Scientist: We have a nanobody against a bacterial DUF2442 domain-containing protein.

The target sequence is MYPRIKNVVPTDDYKLILTFTNDEVKVFDVTPYLNKGFFKQLKDESYFKSVKAFMDSIQWKNGQDFCPDVLYLDSKNKESTTNSFG

The starting nanobody is QVQLVESGGGLVQAGGSLRLSCAVSGRTSIIKGMGWFRQAPGKEREFVAGILLIGDRTYVADSAKGRFTISRDNAKNSVYLQMDSLKPEDTALYYCAASTIPFSSGGYEDDIYDYWGQGTQVTVSS

How does it sit?

Colleague: Mostly on its CDR3 loop. Numbering sequentially along each chain, rather than by an antibody scheme, binder I101, P102, E109 and I112 cover a largely aromatic target patch of Y33, F38, F39 and F66. The backbone of P102 hydrogen-bonds to that of target C67, and binder S104 and S105 hydrogen-bond to target D65. Binder T100 and D114 engage target K36, while CDR2 rests against target C67, P68 and V70. Every structure and binding outcome here is computed, not measured.

Scientist: Call the best design so far the template. Is a candidate with P102→R, S104→N and G106→V predicted to bind more weakly than the template, or more strongly?

Colleague: More weakly, most likely, and it has no reliable modelled position. P102 normally nestles against target Y33, F66 and V70, a greasy site that seems ill suited to arginine. But S104 and G106, both beside target D65, change too, so the blame can't be assigned.

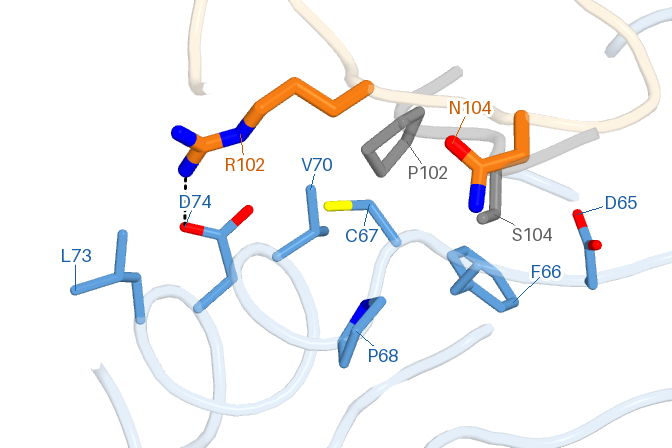
Binder P102→R and S104→N near target D65, F66, C67 and V70, with old side chains gray, new ones orange and target residues blue. Only one of the repeated predictions is pictured each time, with dashes for its possible hydrogen bonds; the text goes by what most predictions agree on, which may be fewer bonds.

Scientist: Can T100→Y be expected to out-bind the template?

Colleague: No, it is predicted to fall short. Threonine hydrogen-bonds to target K36, whereas the tyrosine candidate can't be placed with confidence. A rigid, bulky ring may not fit there.

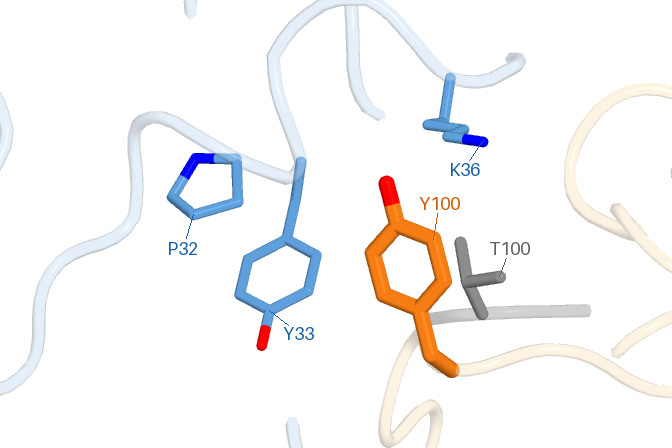
Binder T100→Y beside target P32, Y33 and K36.

Scientist: Is I101→F with S104→I and S105→L an improvement?

Colleague: No, a predicted step backward, with an uncertain pose. I101 lies against target Y33, K36 and F39, and both serines bond to target D65. Phenylalanine could crowd the first site, or the greasy replacements could disturb the second.

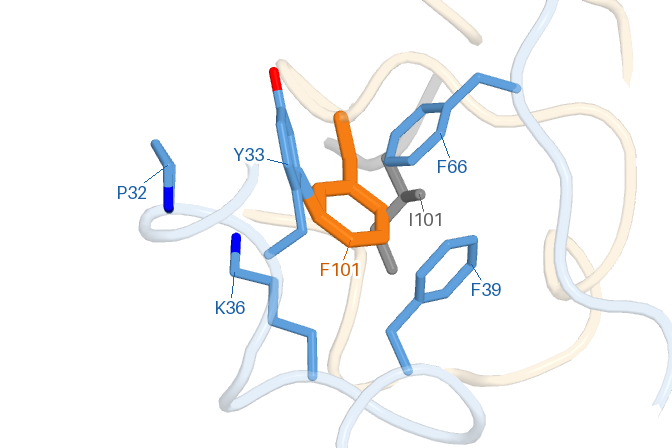
Binder I101→F among target Y33, K36, F39 and F66.

Scientist: How does predicted binding shift, if at all, with F103→W?

Colleague: It doesn't shift appreciably in the prediction. Either ring only grazes target D65, F66 and C67, so the larger one apparently adds nothing useful. The template keeps F103.

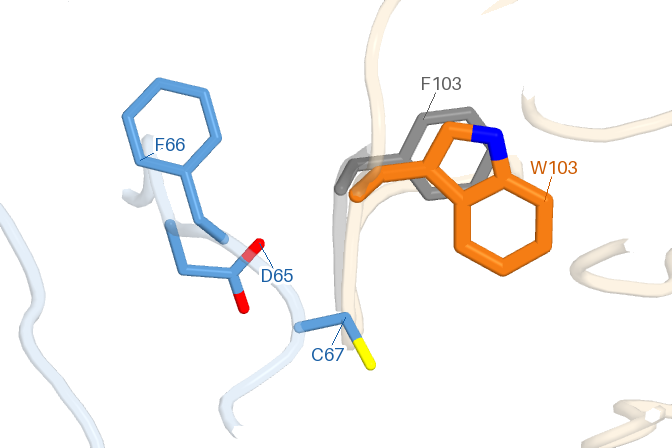
Binder F103→W near target D65, F66 and C67.

Scientist: Would S104→T be expected to bind more weakly or more strongly?

Colleague: More weakly, the prediction says. Serine leans on target C67 and makes a backbone-mediated hydrogen bond to target D65, but threonine yields no dependable pose. It keeps the hydroxyl, so I suspect the extra methyl crowds the site or strains the loop.

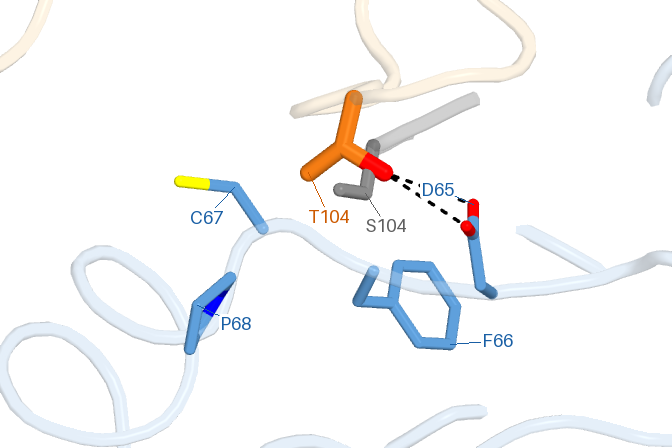
Binder S104→T beside target D65, F66, C67 and P68.

Scientist: Can I101→V, E109→L and D111→A together beat the template?

Colleague: Yes, by the prediction they can, and this becomes the template. V101 keeps isoleucine's contacts with target Y33, K36 and F39 and adds F66. Binder position 109 moves from target F38 to G63, and 111 from target G37 to F38. Binder G106 gains a backbone hydrogen bond to target D65, although binder D114 loses its salt bridge to K36. Removing acids beside an aromatic patch plausibly helps, but no mutation earns the credit alone.

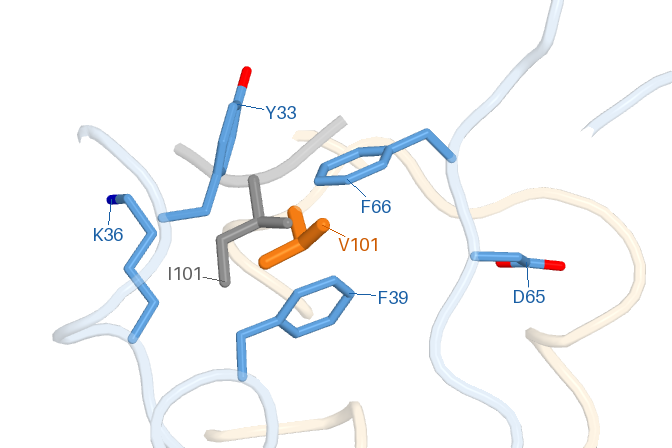
Binder I101→V among target Y33, K36, F39 and F66.

Scientist: Is I54→K, in CDR2, an improvement?

Colleague: No, it's predicted to be on par, so I54 stays. By now isoleucine only brushes target V70, and lysine finds no lasting partner. The position seems peripheral.

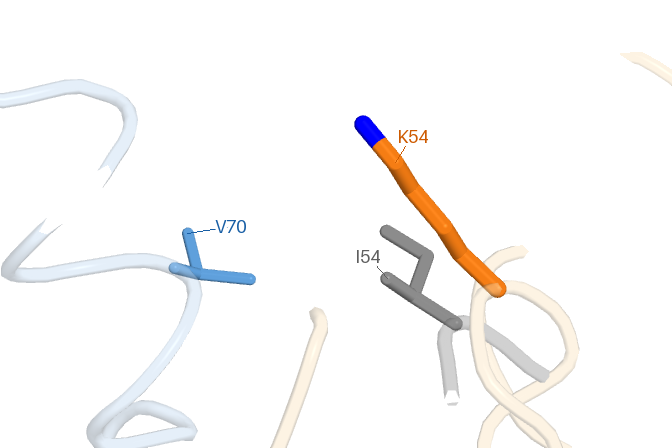
Binder I54→K near target V70.

Scientist: How does modelled binding respond to P102→S, S104→G and L109→E?

Colleague: Predicted binding drops sharply, and the pose becomes unreliable. The candidate gives up the proline against target Y33, F66 and V70, the serine side chain by D65 and the leucine on G63. Losing proline while gaining glycine could also make the loop floppier, though the effects can't be separated.

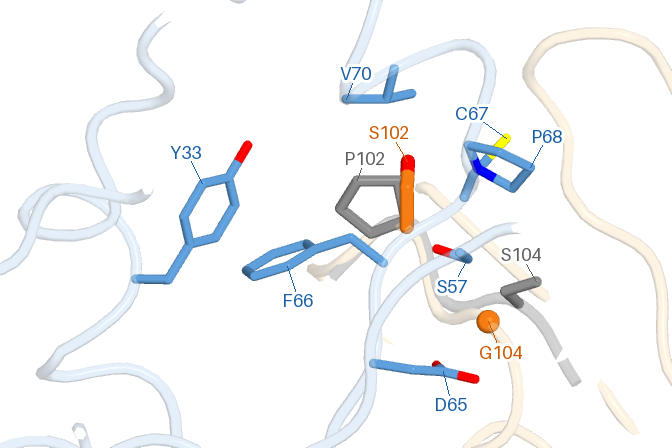
Binder P102→S and S104→G, laid onto the earlier design's pose, near target Y33, D65, F66, C67 and V70.

Scientist: Would F103→R come out weaker or stronger in the prediction?

Colleague: Much weaker, most likely, with no trustworthy placement. Phenylalanine's faint contacts with target D65, F66 and C67 don't explain that. Since tryptophan is tolerated, an aromatic ring here may support the loop's own shape.

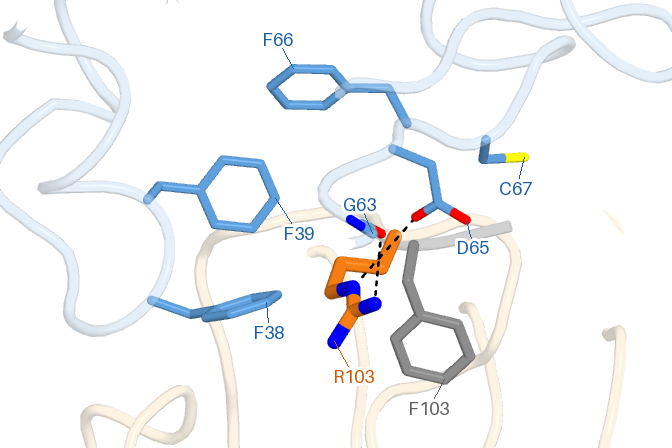
Binder F103→R near target F39, D65, F66 and C67.

Scientist: Now that the template has changed, is S104→T predicted to out-bind it?

Colleague: No, it is expected to fall far short. Serine here both touches target D65 and hydrogen-bonds to it through the backbone, while threonine again leaves the pose unresolved. That suggests very little spare room.

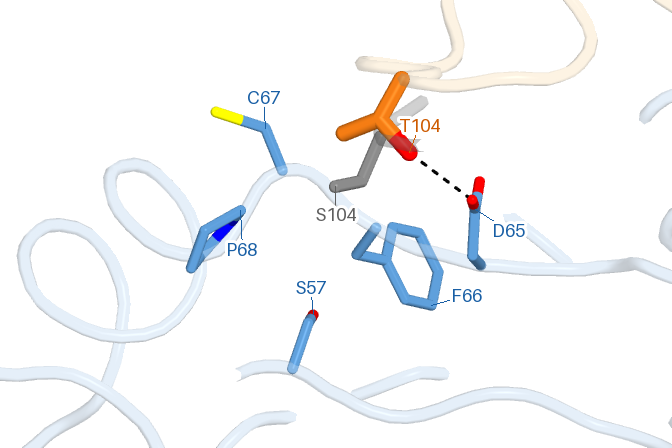
Binder S104→T near target S57, D65, C67 and P68.

Scientist: Is R57→S with F103→D and G106→P an improvement?

Colleague: No, it's a large predicted step backward, without a convincing pose. Binder R57 touches target P68 but sits near the like-charged target R4, so removing it might offer relief. However, aspartate replaces a ring near the acidic target D65, and proline lacks the backbone NH that G106 could donate to D65. Either might dominate.

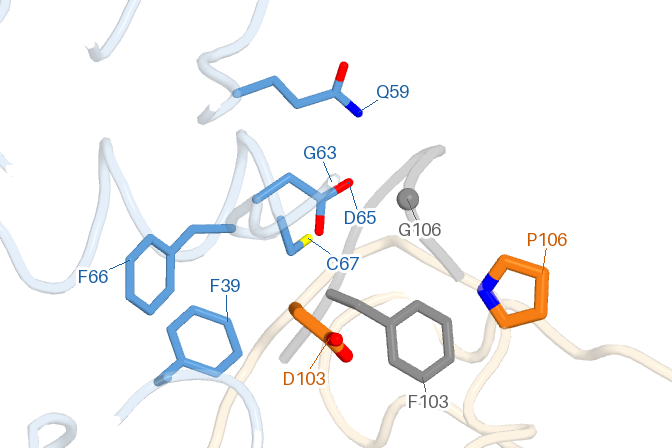
Binder F103→D and G106→P near target G63, D65, F66 and C67.

Scientist: Does computed binding move with T100→K?

Colleague: Hardly, as modelled, and T100 stays. Threonine now only skims target K36, while lysine lies against it. A flexible chain may fit where tyrosine's ring doesn't, with the like charges perhaps offsetting the added contact.

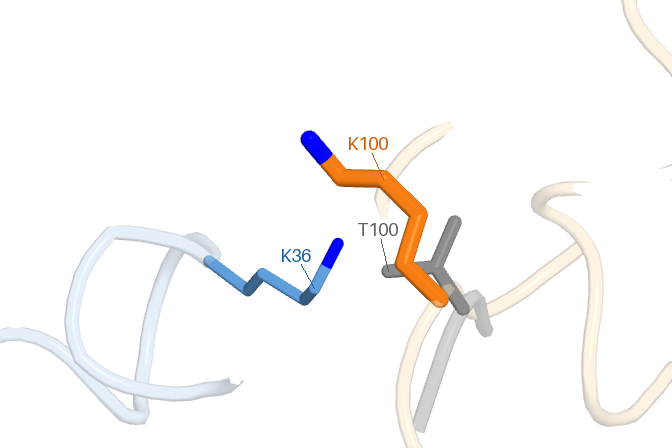
Binder T100→K beside target K36.

Scientist: Is S105→Q predicted to bind more weakly or more strongly?

Colleague: Far more strongly, as modelled, and it enters the template. Both residues make the same backbone hydrogen bond to target D65, so that doesn't explain the gain. Glutamine's longer, neutral side chain may reach neighbouring surface such as target M55.

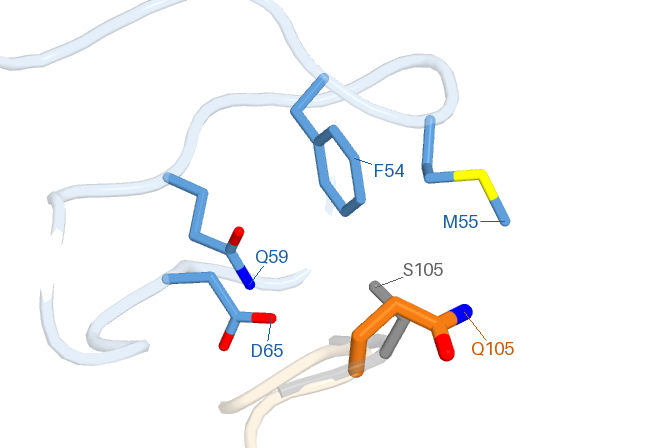
Binder S105→Q near target F54, M55, Q59 and D65.

Scientist: Can S104→K be expected to out-bind that template?

Colleague: No, it falls far short in the prediction. Lysine keeps the backbone bond to target D65, adds a hydrogen bond to the backbone of target M55 and touches target P68. Those contacts don't account for the loss. As with threonine, fitting anything larger than serine may cost more than it returns.

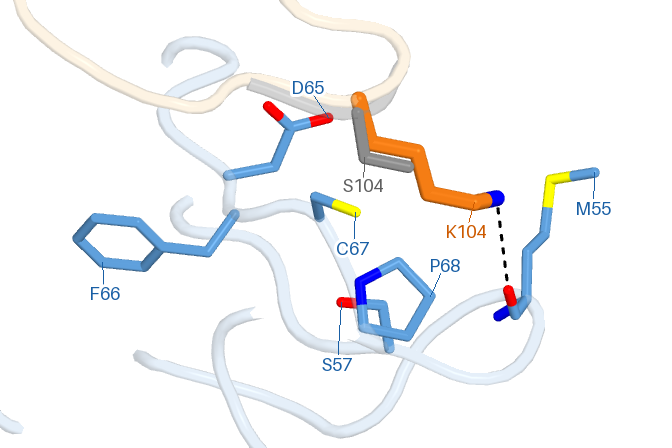
Binder S104→K near target M55, D65, C67 and P68.

Scientist: Is T100→A with V101→E and P102→V an improvement?

Colleague: No, it's predicted to be much worse, and its placement is doubtful. T100 contributes little contact, but V101 and P102 together cover target Y33, F39, F66 and V70. Burying glutamate among those rings would probably be costly, as might losing proline's rigidity.

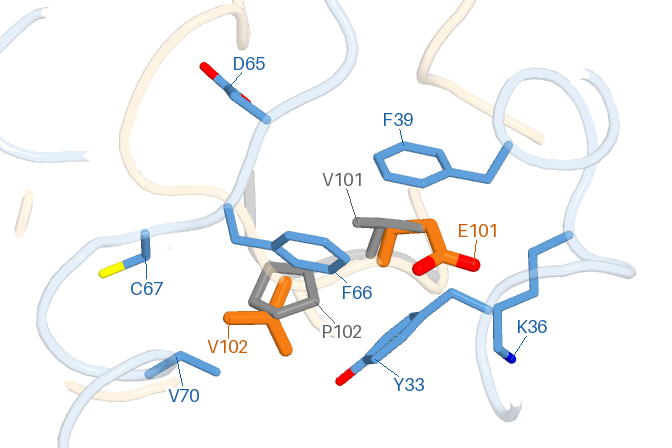
Binder V101→E and P102→V, laid onto the earlier design's pose, near target Y33, F39, F66 and V70.

Scientist: Which way does modelled binding go with I112→M, if it moves?

Colleague: Upward, by the prediction, so the template takes it. Isoleucine rests on target F39, whereas methionine spans both F38 and F39, and binder L109 now reaches F38 too. An unbranched, pliable side chain probably settles better against the rings.

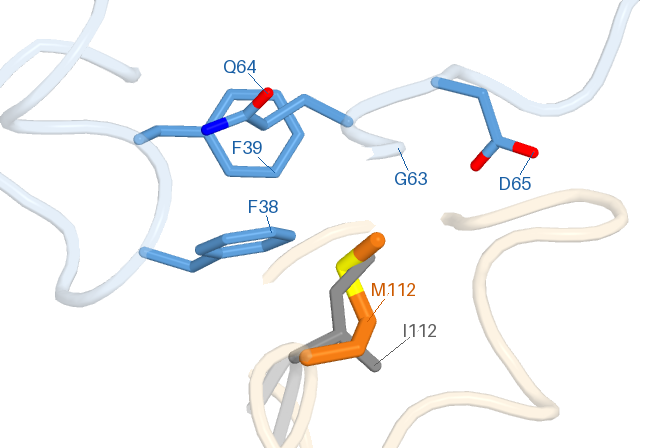
Binder I112→M beside target F38 and F39.

Scientist: Would G106→E be predicted weaker or stronger?

Colleague: Far weaker, most likely, with no settled pose. Glycine brings the backbone close enough to hydrogen-bond with target D65. Any side chain may hinder that approach, and glutamate would also put one acid beside another.

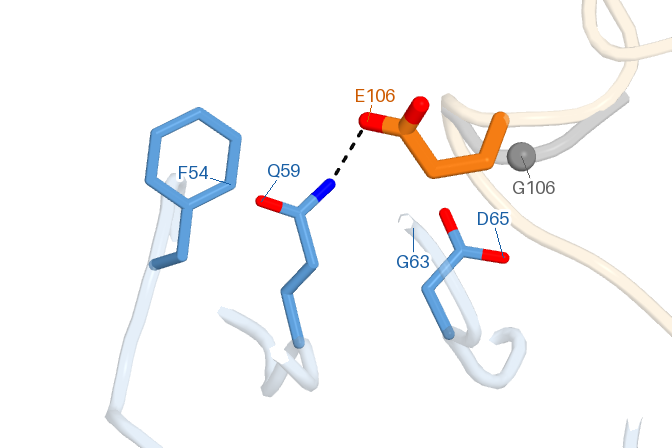
Binder G106→E near target Q59, G63 and D65.

Scientist: Can R57→F, A111→Y and D114→H together beat the template?

Colleague: No, they are predicted to fall well short. Binder F57 lies against target C67 and D69, where arginine only grazes P68 and D69. Y111 touches target F38, as alanine does. H114 contacts target K36 and hydrogen-bonds to its backbone, whereas aspartate just brushes G37. The fuller contacts don't explain the decline, and no single mutation can be blamed.

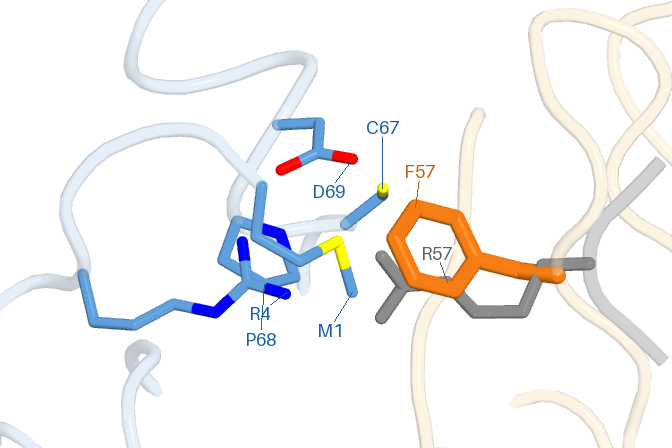
Binder R57→F near target R4, C67, P68 and D69.

Scientist: Which design comes out best overall?

Colleague: The one carrying I101→V, S105→Q, E109→L, D111→A and I112→M. It is predicted to bind far better than the start, with a confidently modelled interface in which Q105 does rest against target M55.

Its sequence is QVQLVESGGGLVQAGGSLRLSCAVSGRTSIIKGMGWFRQAPGKEREFVAGILLIGDRTYVADSAKGRFTISRDNAKNSVYLQMDSLKPEDTALYYCAASTVPFSQGGYLDAMYDYWGQGTQVTVSS

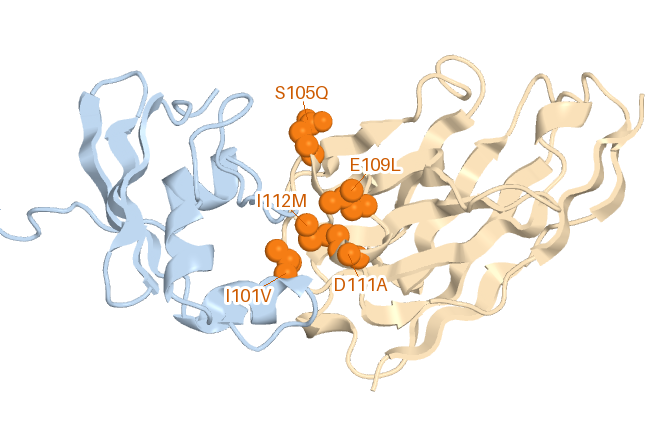
The whole final complex, with the target pale blue, the binder pale orange and side chains that differ from the start as orange spheres.

Scientist: So what does this target want from a binder?

Colleague: The predictions favor nonpolar cover for its aromatic patch. That means compact V101 and P102 against target Y33, F39 and F66, with L109, A111 and flexible M112 around target F38. Binder L52 and the P102 backbone hold target C67. They also favor a stretch at binder 104 to 106 whose backbone bonds to target D65, with a small serine, a glutamine reaching target M55, and then glycine. Binder position 103 does best as an aromatic, while 54 and 100 tolerate lysine without gaining from it.

They disfavor enlarging S104, putting tyrosine at 100, and placing charge at 103 or 106. Replacing P102 or adding an acid at 101 also looks risky, though those appear only in combined mutations. Extra contacts alone are a poor guide to predicted binding here.